Client: My starting design is a nanobody against a bacterial cyclic-phosphate processing Receiver domain-containing protein.

Target: MKIFLDDERVPPKDWTLVRWPNEAIELLKTEKVSIISLDHDLGNDEKGTGYDVILWIEEAVATTNYDPPQILVHSANTSARQKMQAGILNINRLLKLRA

Nanobody: QVQLVESGGGLVQAGGSLRLSCAVSGRTISDSIMGWFRQAPGKEREFVAGITVIIDDTYVADSAKGRFTISRDNAKNSVYLQMDSLKPEDTALYYCAADFPNRGPADLPEEEYQYWGQGTQVTVSS

Backbone model:
């Protein structure tokens, strides 16, 4: 399944729209997600941002044999894109060390 | 084998427009993040615009925002850079670049791109 985490945008055809990070994380735990695309700013920081999803994936990869999906970012926030990309690179590094 | 070929460069007067094309062979762009970079003489290569093709998400650098537009045509396996309101400081060698397997945002760091074109020269006269 393909997941699109966003508060406003229409997802691409055949992608599942997810509103909040905790909902995305519950789907990721099923290990049936092949690709996820993350917005950062979701309109209520108390319910989290797209970065929280990257942090969850990073911890799962670091502490278990979790097999993560492909991770895309579609945020308009420049500083958020940079920190999310850094997290994705670290996930890839952890995967290489595990192999 | 993957190849990227830029075209559409040339000499144009300030205020004019130019459309660059990047034709990709050897692999479909649908699973890529594609980017345009430029390098002026004596300067480091800099990001201009990028697109995450599968979600049609785009990003344009601040220096080109409002003037340049990146787009794609999946049927032609190509990406484009529409450059409007050109300025002399836009003079540079423009490169197309591709990242597979499609990770991260549309504005990847330069070192993340696996494949590069040879570049097409854009010269903007005052």
């Amino acid at each position: 399944m393909k997941i699109f985490l966003d508060d406003e945008r229409v997802p691409p055809k055949d992608w599942t729209l997810v509103r909040w990070p905790n909902e995305a994380i519950e789907l990721l735990k099923t290990e049936k997600v092949s690709i996820i695309s993350l917005d950062h700013d979701l309109g209520n920081d108390e319910k989290g941002t797209g970065y929280d999803v990257i942090l969850w994936i990073e911890e799962a990869v670091a502490t278990t044999n979790y097999d993560p999906p492909q991770i895309l970012v579609h945020s308009a926030n420049t500083s958020a894109r940079q920190k999310m990309q850094a997290g994705i690179l670290n996930i890839n590094r952890l995967l290489k060390l595990r192999a | 084998q993957v190849q990227l070929v830029e075209s559409g460069g040339g000499l144009v007067q300030a205020g004019g427009s130019l459309r660059l094309s990047c034709a990709v062979s050897g692999r479909t762009i649908s699973d890529s993040i594609m980017g345009w970079f430029r390098q002026a003489p004596g300067k480091e290569r800099e990001f201009v615009a990028g697109i995450t093709v599968i979600i049609d998400d785009t990003y344009v650098a601040d220096s080109a925002k409002g003037r340049f537009t990146i787009s794609r045509d999946n049927a032609k396996n190509s990406v484009y850079l529409q450059m409007d309101s050109l300025k002399p400081e836009d003079t540079a060698l423009y490169y197309c670049a591709a990242d597979f397997p499609n990770r991260g945002p549309a504005d990847l760091p330069e070192e993340e791109y696996q494949y590069w074109g040879q570049g097409t020269q854009v010269t903007v006269s005052s």

How does it sit?

Consultant: The structures and outcomes here are all computed, not measured. Numbering each chain sequentially, CDR2 rests against target P12, W15, L72, H74 and R81. CDR3 runs along the strand from target Q70 to V73 and meets the helices bearing R81, Q85, L89 and N92.

Client: With that as the baseline, what does R103L do to the nanobody?

Consultant: R103, in CDR3, lies against target N92. With leucine, predicted binding is greatly reduced, and no reliable pose emerges. A shorter, branched side chain may fit this spot poorly.

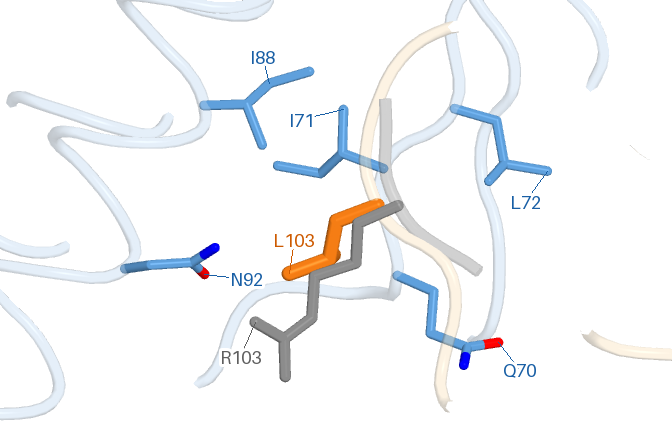
R103L near target Q70, I88 and N92, with the old side chain gray, the new one orange and target residues blue. In every panel, a dashed line is a polar contact in that particular model; the text counts only contacts that most of the models share.

Client: And D57V?

Consultant: D57, in CDR2, touches target H74. The mutant ranks far worse and has no dependable placement. Valine probably cannot replace a carboxylate in these polar surroundings, which include target R9.

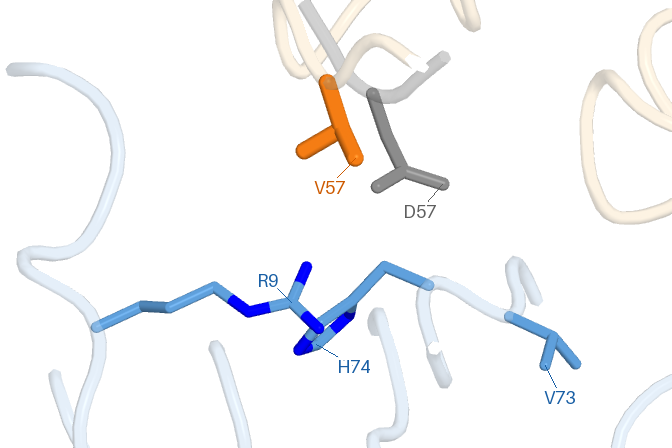
D57V with target R9, V73 and H74.

Client: What about P105D?

Consultant: P105, in CDR3, nestles against target V73, R81 and Q85. Predicted affinity decreases sharply, and the binding mode becomes uncertain. Aspartate likely gives up the ring's packing and rigidity while putting a charge beside a nonpolar valine.

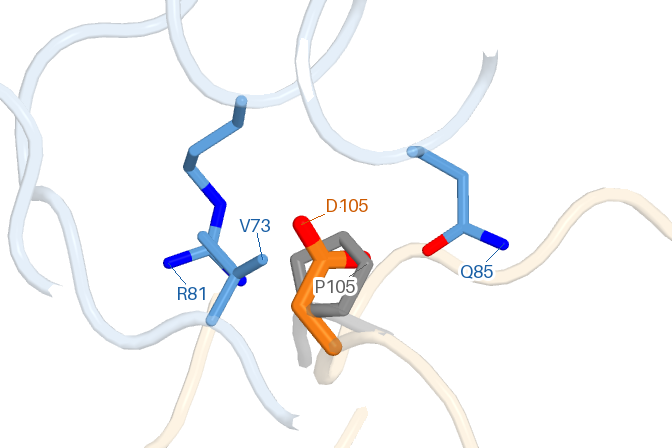
P105D with target V73, R81 and Q85.

Client: How does P109S fare?

Consultant: P109, also in CDR3, only grazes target Q85. The mutant is less likely to bind, by the model. Serine makes no lasting contact, but so little is lost directly that proline may matter more for shaping the loop.

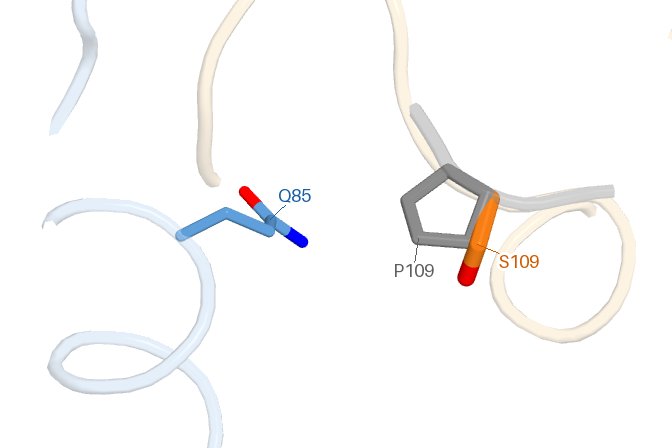
P109S with target Q85.

Client: What happens with Y59F?

Consultant: Y59, in CDR2, leans on target R81 and hydrogen-bonds to it. Predicted binding is reduced. Phenylalanine keeps the packing without the bond, and a new backbone hydrogen bond from binder N102 to target Q70 does not compensate. The large ring may need its hydroxyl to be worthwhile here.

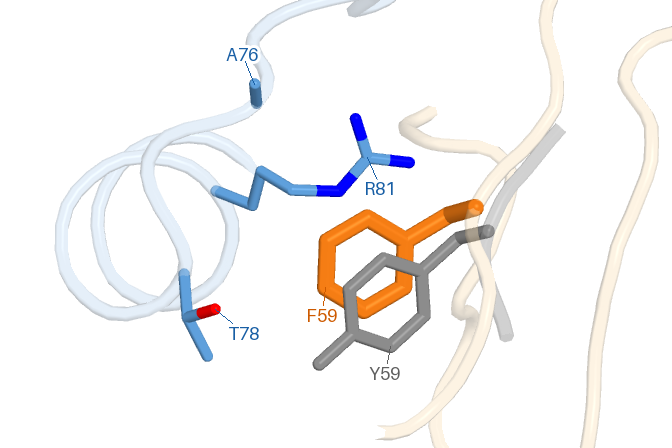
Y59F with target A76, T78 and R81.

Client: And I54L?

Consultant: I54, in CDR2, rests on target W15. The edit is expected to reduce affinity. Leucine still touches W15, so the contacts offer no explanation, though isoleucine's branching may fit the ring better.

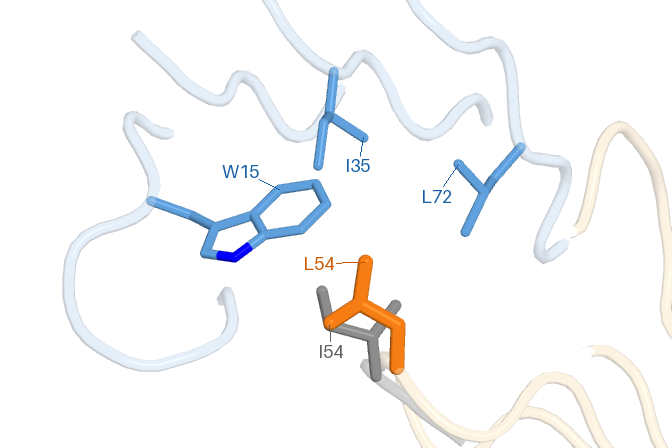
I54L with target W15, I35 and L72.

Client: What does T52I do?

Consultant: T52, in CDR2, sits against target L72. Predicted affinity increases, making this the new baseline. Isoleucine has the same partner and keeps threonine's branch near the backbone, but its larger, wholly nonpolar surface probably suits a leucine better.

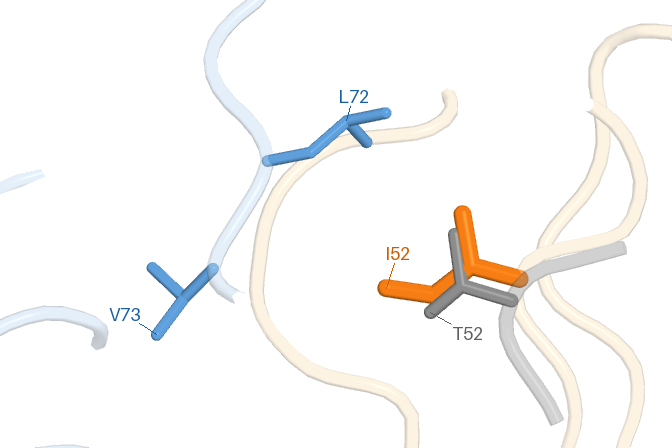
T52I with target L72 and V73.

Client: On that baseline, what about G104W?

Consultant: G104, in CDR3, forms backbone-to-backbone hydrogen bonds with target I71 and V73. The mutant ranks far worse, with no credible pose. Such pairing holds the chains close together, presumably leaving no room for tryptophan.

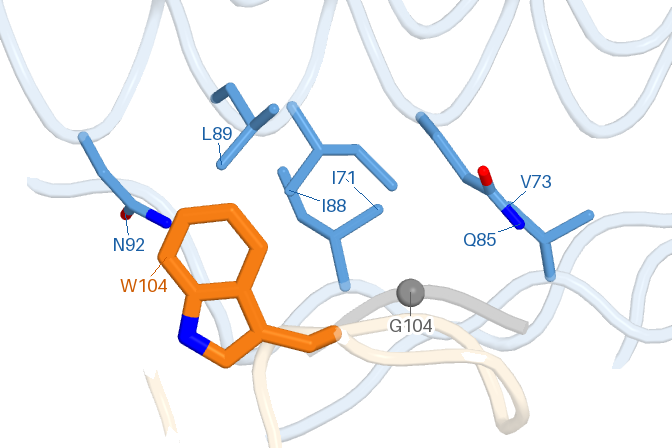
G104W with target I71, V73, Q85 and I88.

Client: And G104Y?

Consultant: It replaces the same glycine along target I71 and V73. Predicted binding is again greatly reduced, and the model cannot settle on a placement. Tyrosine's smaller ring probably crowds the strand too.

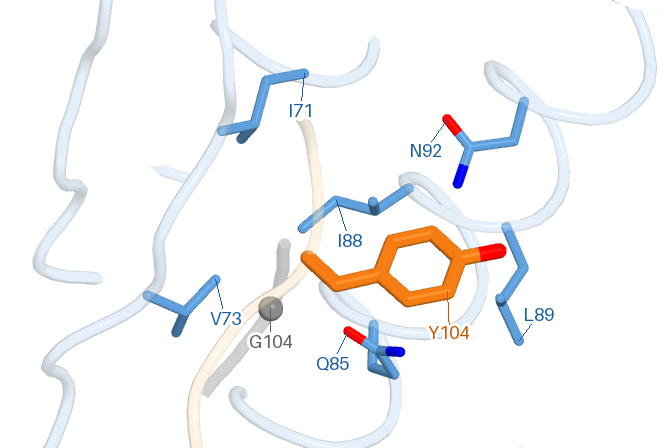
G104Y laid onto the baseline's pose, with target I71, V73, Q85 and I88.

Client: How about R103M?

Consultant: In this baseline, R103 touches target I88 and N92 and hydrogen-bonds to N92. Predicted binding is essentially unchanged, so arginine stays. Methionine lies against Q70 and I88, while binder N102 gains a backbone hydrogen bond to Q70. Given leucine's result in the starting design, a long, unbranched chain may matter more than charge.

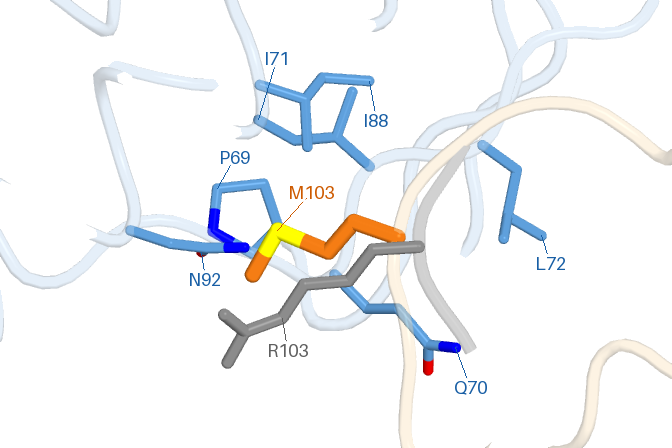
R103M with target Q70, I88 and N92.

Client: What does Y59I do?

Consultant: Y59 still packs against target R81 and hydrogen-bonds to it. With isoleucine, predicted binding is improved, and the edit joins T52I in the baseline. I59 keeps the packing, and binder N102 now touches target L72. So the hydrogen bond is dispensable: a compact aliphatic group may fit arginine's stem better than either ring, although phenylalanine's result predates T52I.

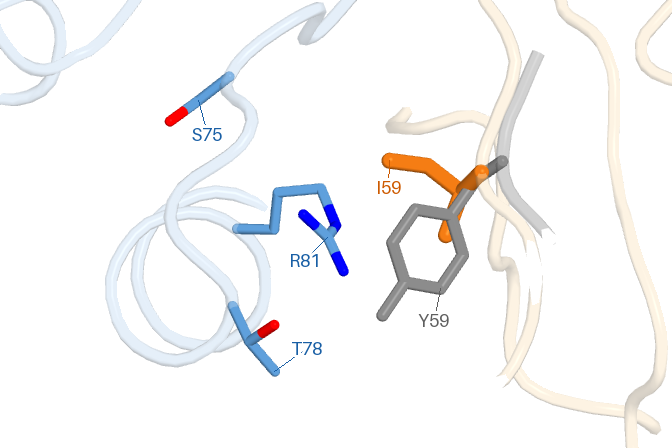
Y59I with target S75, T78 and R81.

Client: And G104F?

Consultant: G104 still pairs with the backbone of target I71 and V73. The mutant is far less likely to bind, by the model, and lacks a trustworthy pose. Even with nonpolar neighbours, a ring seems too bulky.

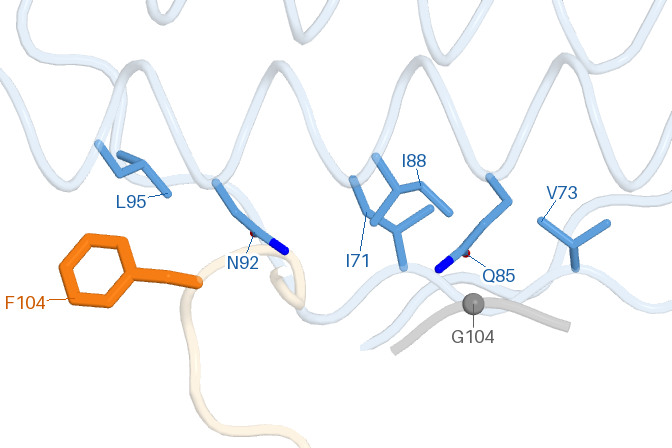
G104F laid onto the baseline's pose, with target I71, V73, Q85 and I88.

Client: What about D107S?

Consultant: D107, in CDR3, lies against target R81 and forms a salt bridge with it. Predicted affinity decreases steeply. Serine holds no stable contact with the target, probably because it has neither the charge nor the reach to engage that arginine.

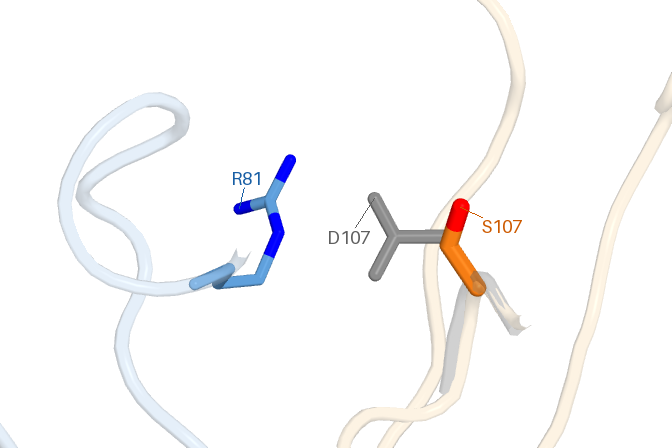
D107S with target R81.

Client: How does P101K fare?

Consultant: P101, in CDR3, has a backbone hydrogen bond to target Q70 in the starting design but no consistent contact in this baseline. The mutant ranks better and becomes the baseline. K101 restores that bond, while binder N102 loses its contact with target L72. Since the bond comes from the backbone, the gain may reflect a freer loop rather than lysine's charge.

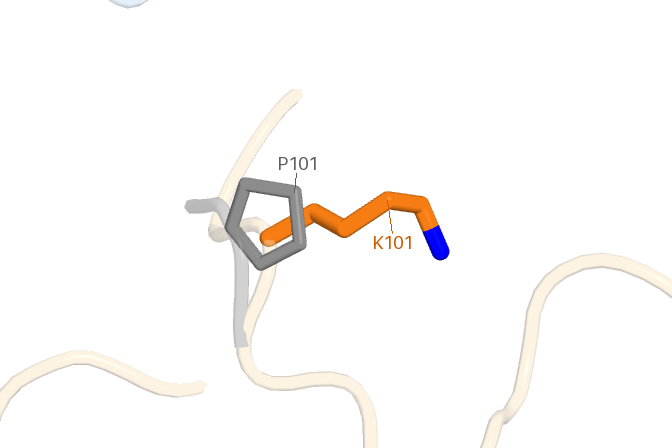
P101K, with no target residue close enough to be drawn.

Client: And G104Q?

Consultant: The glycine's partners remain target I71 and V73. Glutamine is expected to reduce affinity greatly, and no convincing pose appears. A flexible polar chain does no better than the rings, suggesting that the site needs glycine's small size or backbone freedom.

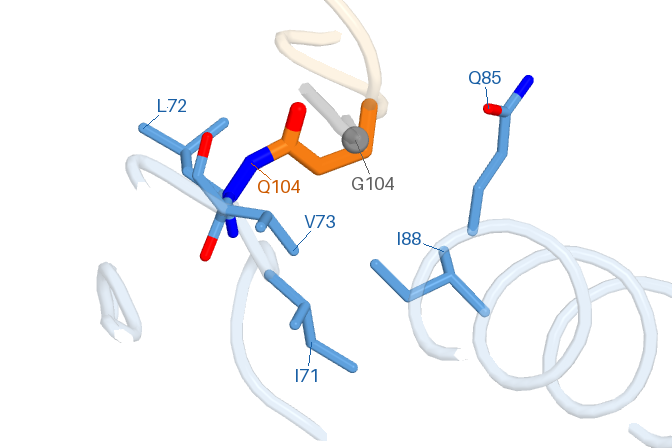
G104Q with target I71, V73, Q85 and I88.

Client: What happens with I55A?

Consultant: I55, in CDR2, contacts target P12, W15 and H74 in this baseline. Predicted binding is much reduced, leaving the placement uncertain. Alanine is likely too small to fill the space among those rings.

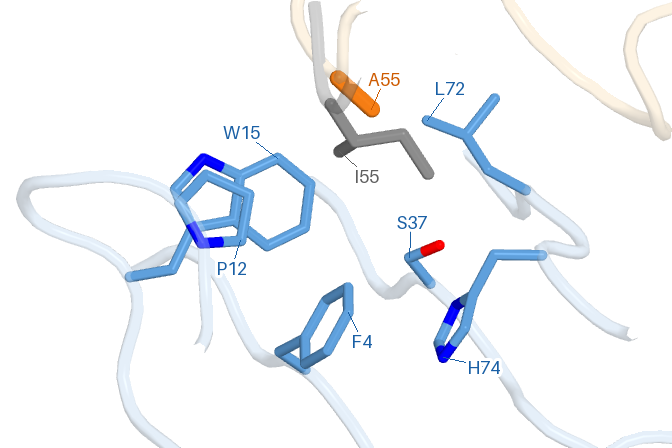
I55A with target P12, W15 and H74.

Client: What about P109F?

Consultant: P109 just brushes target Q85. The mutant ranks far worse, even though phenylalanine reaches target L89. With serine also ranking worse, the likely common cost is losing proline's hold on the loop, and a new hydrophobic contact does not repay it.

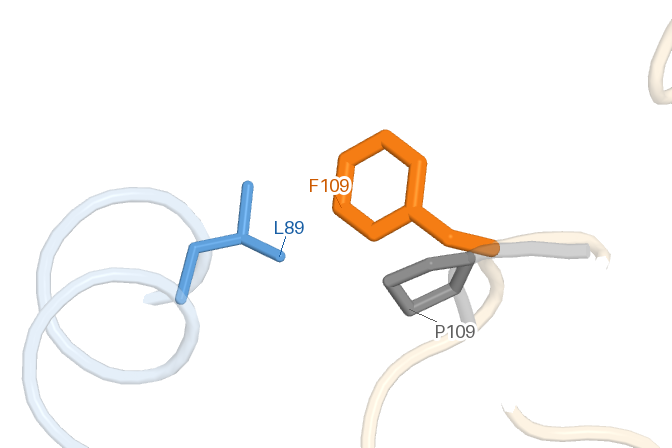
P109F with target L89, the old binder laid onto the new pose.

Client: And R103M on the present baseline?

Consultant: Here R103 rests against target I88 and N92. The mutant ranks about the same, so arginine is retained. Methionine touches Q70, I71 and I88, apparently trading one set of contacts for another of similar value.

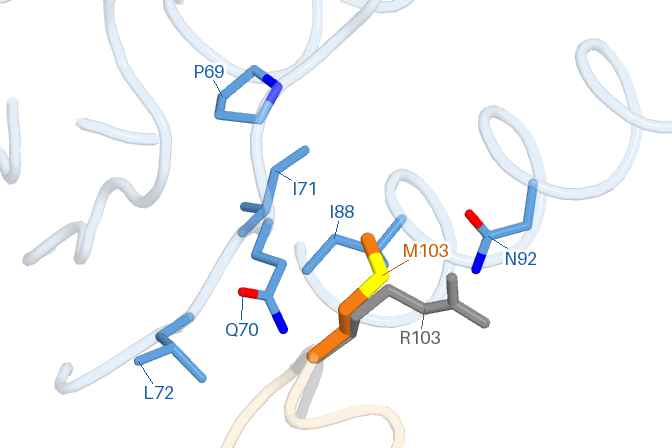
R103M with target Q70, I71, I88 and N92.

Client: Which design comes out best overall?

Consultant: T52I/Y59I/P101K. It ranks far better than the start, and its predicted interface is confident.

Final sequence: QVQLVESGGGLVQAGGSLRLSCAVSGRTISDSIMGWFRQAPGKEREFVAGIIVIIDDTIVADSAKGRFTISRDNAKNSVYLQMDSLKPEDTALYYCAADFKNRGPADLPEEEYQYWGQGTQVTVSS

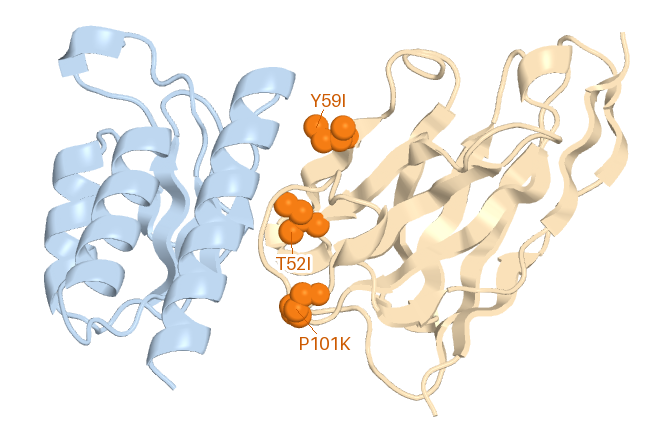
The whole final complex, with the target pale blue, the binder pale orange and the side chains of T52I/Y59I/P101K as orange spheres.

Client: So what does this target want from a binder?

Consultant: The predictions favor a CDR3 that lies tightly along the target's strand, with G104 pairing with I71 and V73, and P105 packed against V73, R81 and Q85. They favor lysine over proline at binder position 101, whose backbone meets target Q70, and a long, unbranched arginine or methionine at 103, beside target I88.

In CDR2 they favor isoleucines: at 52 against target L72, at 54 and 55 around target W15, and at 59 against target R81. They also favor aspartates facing the target's arginines, with D107 bridging to R81 and, in the final design, D57 bridging to R9.

On the binder, they argue against adding bulk at 104, shrinking I55, neutralizing either aspartate, using leucine at 54 or 103 or phenylalanine at 59, and replacing P105 or P109, however little the latter touches the target.